Mutations in a minibinder against human MGME1

The target is human mitochondrial genome maintenance exonuclease 1 (MGME1): VPQNWFPIFNPERSDKPNASDPSVPLKIPLQRNVIPSVTRVLQQTMTKQQVFLLERWKQRMILELGEDGFKEYTSNVFLQGKRFHEALESILSPQETLKERDENLLKSGYIESVQHILKDVSGVRALESAVQHETLNYIGLLDCVAEYQGKLCVIDWKTSEKPKPFIQSTFDNPLQVVAYMGAMNHDTNYSFQVQCGLIVVAYKDGSPAHPHFMDAELCSQYWTKWLLRLEEYTEKKKNQ

The starting design is a 103-residue minibinder: SERIKRLEELAKEILRLVEELRKITDDPFVLKFLDMAELLASFALDAAKRGDLEEAEQVLKWAIEELEMAVEEVKKLGVSPEEIERLIRKLEEAIRELEELLK

Predicted starting complex, target first:
């Protein structure tokens, strides 16, 4: 049970469209400050077991690829993820045309993988947009806020070379989603709220992506876990 | 014991090197390795304080490996080459200290 509970939802805000809403998705710039990001909090509160599993995987990859091969592989995976997010922002932006898009950016197995998901995405409200929780003192950069099958969601896009058909196999991804959601719902740069989340796991070979929908109840359950991770991070840094 | 103290000091030196590298760059790929090195060094420090010498030594090896990857990536960026060379020398000293501790 977290010592400093705070609500994830803001009952003074609506998740419904307003005729006065801007026609262009929000893109709040990320500003540097001393408060931690969501991803840093989650990374710095990994358990010893999680770290040992990662190191075991690393050693197996090095045996298979060699040290230089592993370094190249790691660099390529990072770059592919970055390009995937750039492509999705471009695709979902109403201000860009097909002629302005890099054709190679769109020719990706990951983009093929998410095509069936994108057909169900509409009403984009935010893209690559900063959030800040001023009370709990954390920041983030969310990927997308849009309707998925009629429900307004914080959507997080992930790349994976291996199938992740269950939400449990995405480990900290649900925490990332709800942390962004809670910050946005109380961030003065936003006038609306979101109560649902979506994690989309895309695959390099173009296989259909796995969507992991999170309704409000599930988001509340993960919010409690996020608060505990943030508490753990704060305590660690206070003792340093 | 003297070995515990040496492991603690090595872990603290790695944390200092992480912070020096953070001052040089905020490149997200470099930061990925620095964040992992920081976590591993803190685990090693905790293990050394508990007297778990084998765990502390192993985790410090992993922290140094992450730092080596960070340094290689910063070299590719071409930023602050004199400071990077100074940090490389400090990292090489940390590697030698760990090798002595593993004997």
């Amino acid at each position: 049970v977290p010592q400093n509970w705070f609500p994830i939802f803001n009952p003074e805000r609506s998740d419904k469209p307003n005729a006065s809403d801007p026609s262009v998705p929000l893109k709040i710039p990320l500003q540097r400050n001393v408060i931690p990001s969501v991803t840093r909090v989650l990374q710095q509160t990994m358990t010893k077991q999680q770290v040992f599993l990662l190191e075991r995987w690393k050693q197996r990859m090095i045996l298979e690829l060699g040290e230089d091969g592993f370094k190249e592989y790691t660099s390529n995976v990072f770059l592919q993820g970055k390009r995937f997010h750039e492509a999705l922002e471009s695709i979902l932006s109403p201000q860009e045309t097909l002629k302005e898009r890099d054709e190679n950016l769109l020719k990706s197995g990951y983009i093929e993988s998410v095509q069936h998901i994108l057909k169900d995405v509409s009403g984009v409200r935010a893209l690559e947009s900063a959030v800040q929780h001023e009370t709990l003192n954390y920041i983030g950069l969310l990927d997308c806020v849009a309707e998925y099958q009629g429900k307004l969601c914080v959507i997080d896009w992930k790349t994976s070379e291996k199938p992740k058909p269950f939400i449990q196999s995405t480990f900290d991804n649900p925490l990332q989603v709800v942390a962004y959601m809670g910050a946005m719902n109380h961030d003065t740069n936003y006038s609306f709220q979101v109560q649902c989340g979506l994690i989309v796991v895309a695959y390099k070979d173009g296989s259909p992506a796995h969507p992991h929908f999170m309704d409000a109840e599930l988001c509340s359950q993960y919010w409690t876990k996020w608060l505990l991770r943030l508490e753990e991070y704060t305590e660690k840094k206070k003792n340093q | 014991s003297e070995r515990i103290k040496r492991l603690e000091e090595l872990a603290k030196e790695i944390l200092r090197l992480v912070e020096e590298l953070r001052k040089i760059t905020d490149d997200p790929f470099v930061l990925k390795f620095l964040d992992m090195a920081e976590l591993l060094a803190s685990f090693a420090l905790d293990a050394a304080k508990r007297g778990d010498l084998e765990e502390a030594e192993q985790v410090l090896k992993w922290a140094i490996e992450e730092l080596e990857m960070a340094v290689e990536e910063v070299k590719k960026l071409g930023v602050s080459p004199e400071e990077i060379e100074r940090l490389i020398r400090k990292l090489e000293e940390a590697i030698r200290e760990l090798e002595e501790l593993l004997k």

All structures and binding effects described here come from computed predictions, and none has been measured.

I'm tempted to drop the binder variant E38->T + M69->Y from the panel. Would that mean missing a better binder?

Result: No, drop it; predicted binding falls far below that of the starting design. At the start, binder E38 in helix 2 forms salt bridges with target R40 and K237, while binder M69 in helix 3 rests against target K71. The variant cannot be placed reliably on the target, so its contacts are unknown. Losing a negative charge beside basic residues is a plausible cause, but the tyrosine could also contribute.

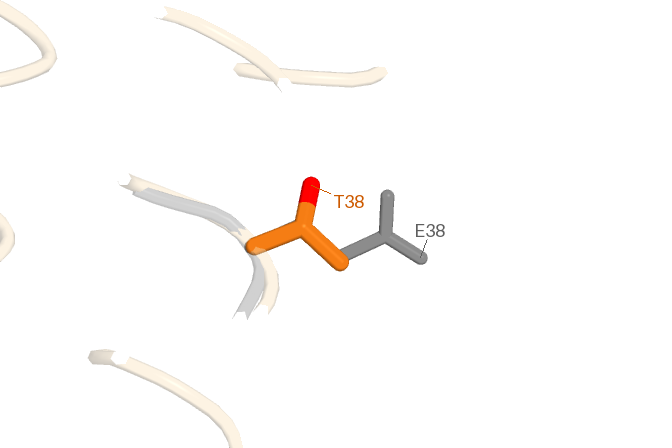
E38->T, with the previous binder overlaid on the new pose, the old side chain gray and the new one orange; target residues, blue in these close-ups, are too distant to be drawn here. Only one of the repeated predictions is pictured each time, with dashes for its possible hydrogen bonds; the text counts only contacts that most of the models share.

Suppose W62->K + M69->E were introduced into the starting design. What would happen to its binding?

Result: It is predicted to weaken greatly. Both mutations lie in helix 3, where binder W62 lies against target F52 and E55, and binder M69 against target K71. No dependable model of the new complex emerges. Charged side chains might seem suited to target E55 and K71, but they probably cannot replace the nonpolar surface that is lost.

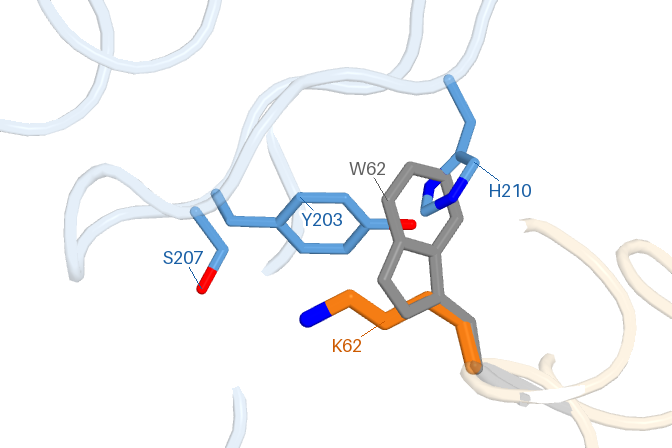
W62->K, with the previous binder overlaid on the new pose and target Y203, S207 and H210 drawn.

With the F29->K + E38->Q variant, does the binder become less sticky toward the target?

Result: Yes, it is predicted to be much less sticky, and the starting design remains the best design so far. Binder F29 in helix 2 normally covers target T74, S75 and F78. Lysine takes away that ring, while glutamine keeps roughly the shape of binder E38 without the charge needed for salt bridges. Either loss could explain why the variant has no trustworthy bound position.

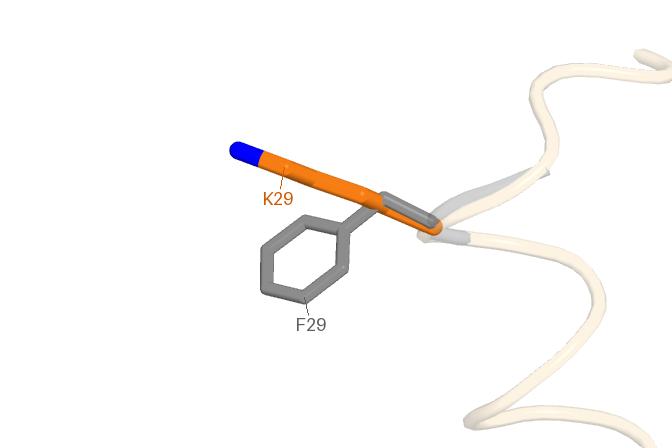
F29->K, with the previous binder overlaid on the new pose and no target residue in drawing range.

Would dropping S42->E + M69->W from the panel mean missing a better binder?

Result: Yes, keep it; it is predicted to bind better and becomes the best design so far. Binder S42 in helix 2 has no consistent partner, whereas E42 forms salt bridges with target K236 and K237, and both touches and hydrogen-bonds to target Q240. Binder W69 keeps the contact with target K71 and adds target F70. An acid beside lysines and a broad ring beside phenylalanine both make chemical sense, though their contributions cannot be separated. Both mutations are carried forward.

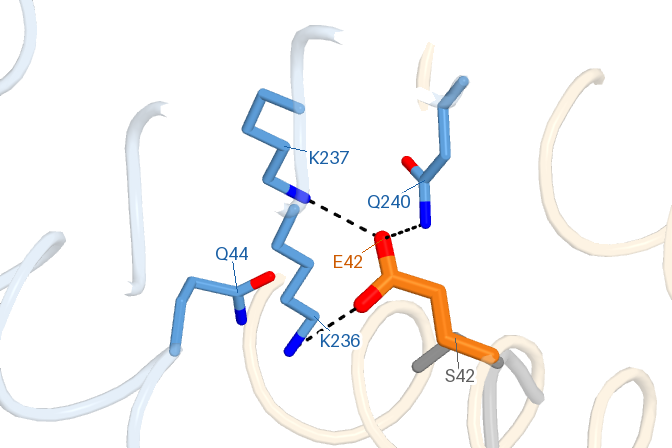
S42->E, shown with target Q44, K236, K237 and Q240.

Suppose M36->Y + E42->S were introduced into the best design so far. What would happen to its binding?

Result: Modelled binding weakens sharply. Binder M36 in helix 2 only grazes target Q43, M46, V51 and L54, and a rigid tyrosine may fit poorly among them. Serine at binder position 42 also gives up the charge that pairs with target K236 and K237. The variant's placement is too uncertain to confirm either explanation.

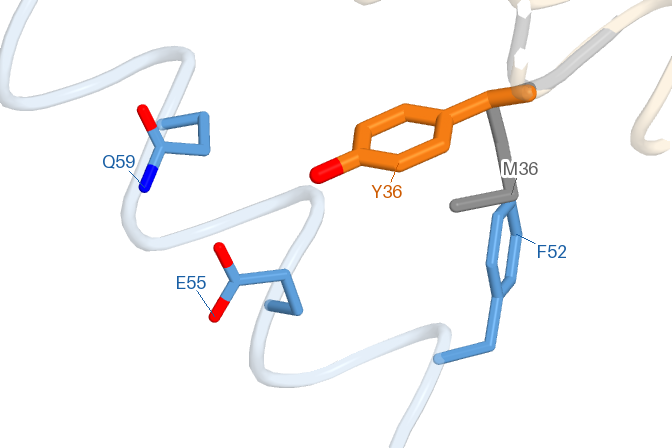
M36->Y, with the previous binder overlaid on the new pose and target F52, E55 and Q59 drawn.

With D35->N + E42->S, does the binder become less sticky?

Result: Yes, far less sticky in the prediction, with no reliable bound arrangement. Binder D35 in helix 2 forms a salt bridge with target R40, leans on target Q43 and makes a backbone hydrogen bond with target Q44. Asparagine is similar in size but neutral. Together with the loss of binder E42, this probably leaves too little negative charge facing a basic part of the target.

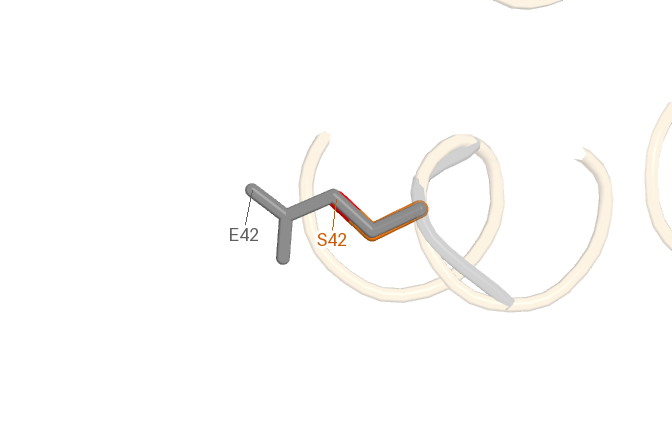
E42->S from the D35->N variant, with the previous binder overlaid on the new pose and no target residue near enough to draw.

I'm tempted to leave out D35->Y + E42->S. Would I miss a better binder?

Result: No, leave it out; computed binding declines steeply, and the new contacts cannot be established. The binder again loses the acids at positions 35 and 42, this time with a bulky ring replacing the short side chain beside target R40. Charge loss could explain both D35 variants, although neither tests that position alone.

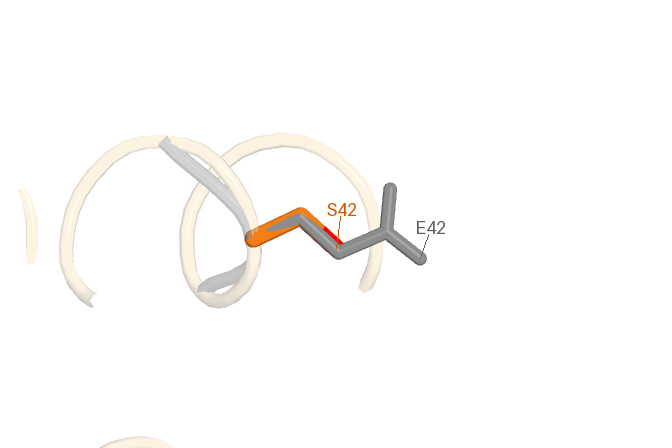
E42->S from the D35->Y variant, with the previous binder overlaid on the new pose and no target residue in drawing range.

What would happen to binding if M36->K + E42->S were introduced?

Result: It is expected to weaken greatly, and the complex cannot be modelled with confidence. Lysine puts a charge near the nonpolar target residues M46, V51 and L54, which may suit a flexible, uncharged methionine better than either lysine or tyrosine. However, the binder's E42->S mutation is shared with the preceding three variants and could account for much of the decline in all of them.

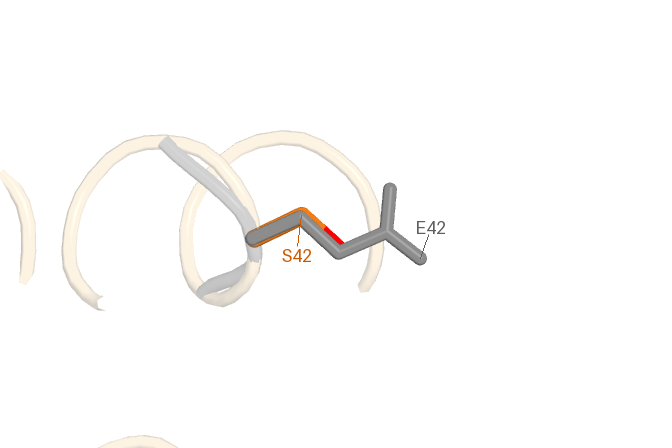
E42->S from the M36->K variant, with the previous binder overlaid on the new pose and no target residue close enough to show.

Please tell me: does K32->H + V59->I make the binder less sticky?

Result: Yes, it is predicted to be much less sticky. Binder K32 in helix 2 only brushes target T74, and binder V59 in helix 3 sits against target F52. Isoleucine is a conservative replacement for valine, and the variant gives no reliable complex to inspect. These contacts do not explain so large a drop.

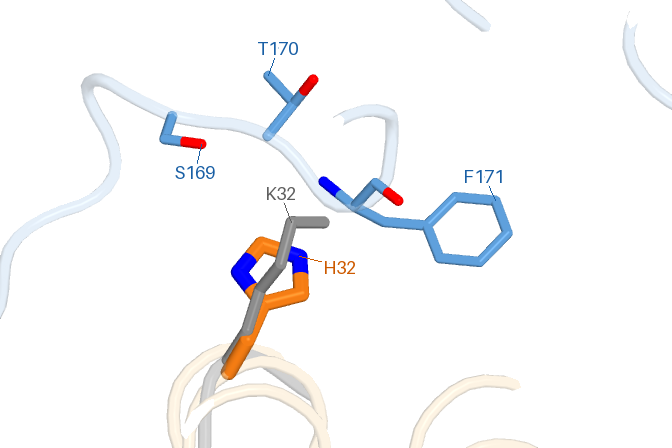
K32->H, with the previous binder overlaid on the new pose and target S169, T170 and F171 drawn.

I'm tempted to drop F29->Y + V59->M. Would that mean missing a better binder?

Result: Yes, keep it; predicted binding improves, and both mutations join the best design so far. Binder Y29 preserves the ring contacts with target T74, S75 and F78 and adds a hydrogen bond to the S75 backbone. Binder M59 lies against target K48, whereas valine meets target F52.

Elsewhere, binder M36 and L39 settle against target M46, and binder E42 against target K236. Binder E55 loses its contact with target F52, and binder E66 no longer sits near the like charge of target E55. The added hydrogen bond and closer fit may explain the gain, but neither mutation can take sole credit.

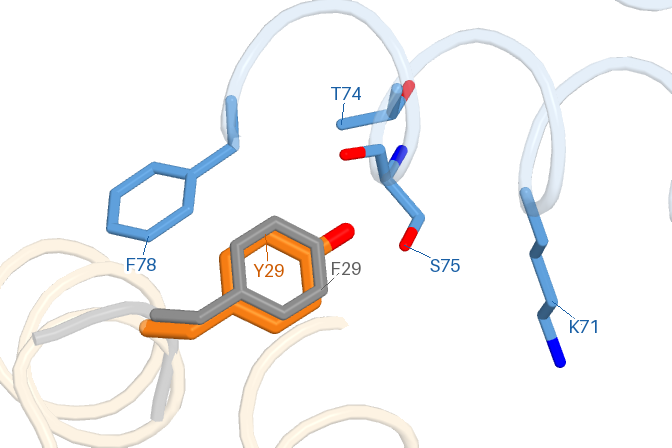
F29->Y, shown with target K71, T74, S75 and F78.

Suppose Y29->F + E38->W were introduced. What would happen to binding?

Result: It is predicted to weaken markedly, leaving the bound position unresolved. Phenylalanine at binder position 29 lacks the hydroxyl for bonding to target S75. Tryptophan replaces binder E38, which pairs with target R40 and K237 and touches target Q44. Because earlier designs form an interface with F29, exchanging the acid for a large neutral ring seems the likelier cause.

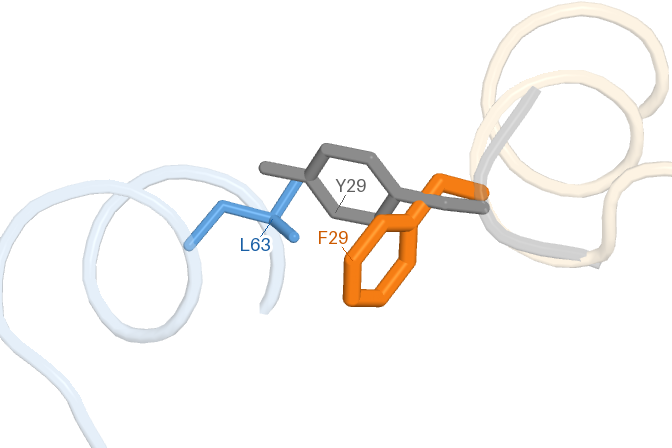
Y29->F from the E38->W variant, with the previous binder overlaid on the new pose and target L63 drawn.

With D26->E alone, does the binder become less sticky toward the target?

Result: No, it is predicted to be about equally sticky, and the mutation is not carried forward. Binder D26, in a loop, makes only glancing contact with target R32 in the best design so far. The longer glutamate lies against that arginine and forms a salt bridge. Meanwhile, binder W62 loses a hydrogen bond to target E55, and binder E66 comes near that same acid, which may offset the gain.

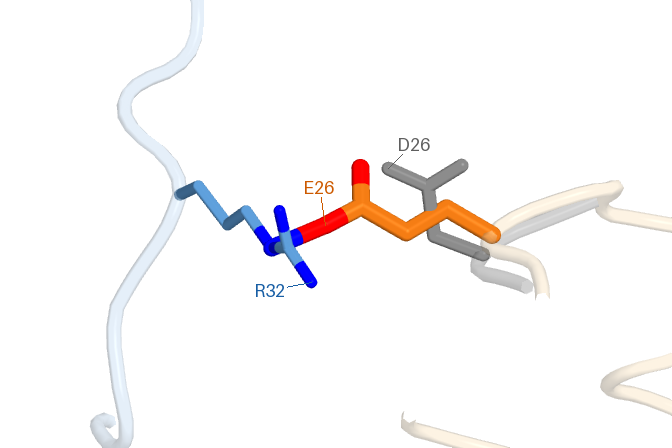
D26->E, shown with target R32.

Would dropping Y29->F + L39->D from the panel mean missing a better binder?

Result: No, drop it; modelled binding declines greatly, and no credible placement emerges. Binder L39 in helix 2 rests on target M46. Aspartate is shorter and costly to shield from water, so it probably suits that nonpolar neighbour poorly. Losing the hydroxyl of binder Y29 may add to the penalty.

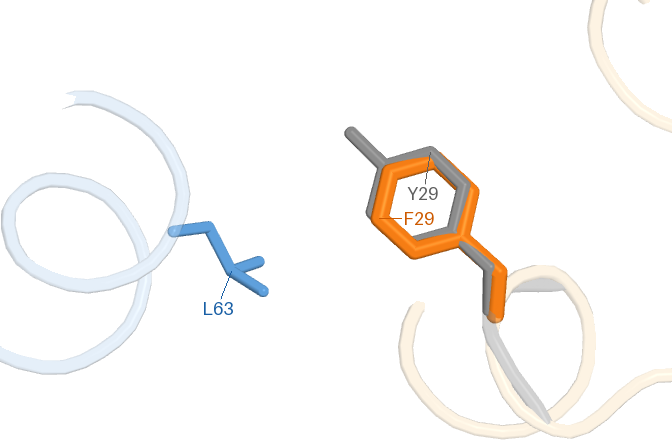
Y29->F from the L39->D variant, with the previous binder overlaid on the new pose and target L63 drawn.

Suppose E66->Y were introduced into the binder. What would happen to its binding?

Result: It is predicted to improve slightly, making this the best design so far. Binder E66 in helix 3 forms a salt bridge with target K58. Tyrosine instead lies along that lysine and hydrogen-bonds to both it and target E55. A neutral polar ring may suit this mixed-charge patch better than an acid does. Binder M36 loses contact with target M46, and binder W62 its hydrogen bond to target E55, perhaps limiting the benefit.

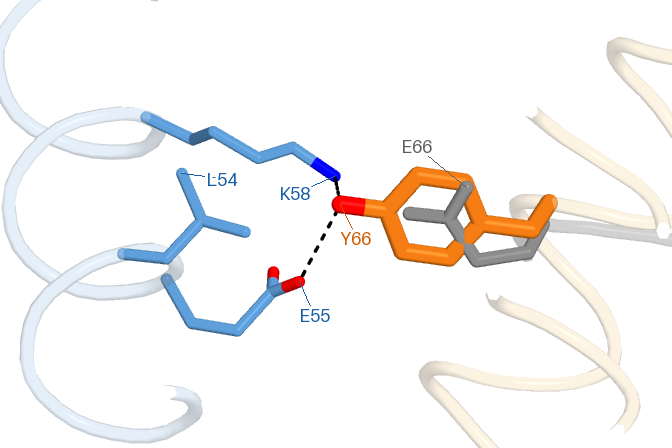
E66->Y, shown with target L54, E55 and K58.

The best design overall carries F29->Y + S42->E + V59->M + E66->Y + M69->W and is predicted to bind far better than the start, with a confidently modelled interface. Its sequence is: SERIKRLEELAKEILRLVEELRKITDDPYVLKFLDMAELLAEFALDAAKRGDLEEAEQMLKWAIEYLEWAVEEVKKLGVSPEEIERLIRKLEEAIRELEELLK

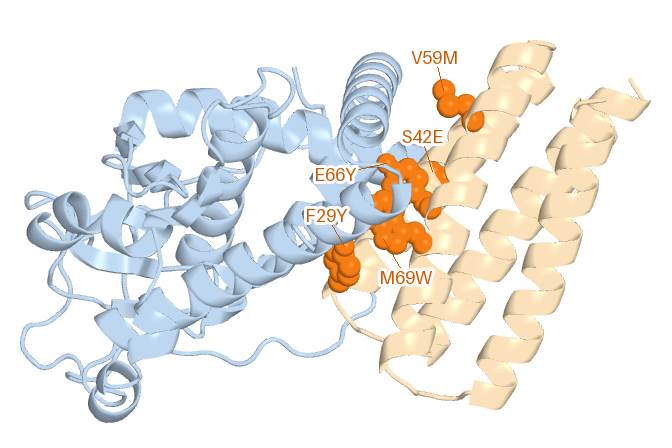
The whole final complex, with the target pale blue, the binder pale orange and the side chains that differ from the start as orange spheres.

What does this target want from a binder?

The predictions favor acids at binder positions 35, 38 and 42 of helix 2, facing target R40, K236 and K237. Beside them, they favor nonpolar side chains: in the final model, binder M36 meets target L54, binder L39 meets target M46, and the untested binder F43 meets target T47, K48 and V51. Binder position 29 suits an aromatic ring against target T74, S75 and F78, with tyrosine adding a hydrogen bond.

On binder helix 3, the favored set is M59 against target K48 and F52, W62 against target V51, F52 and E55, Y66 beside target E55 and K58, and W69 against target F70, K71 and T74. In the binder's loop, either aspartate or glutamate serves at position 26.

The predictions argue against neutralizing the binder's acids at 35, 38 and 42, putting charges at 29, 36, 39, 62 or 69, placing tyrosine at 36, or combining H32 with I59. These cautions all come from paired mutations, so the cost of each single change remains an inference.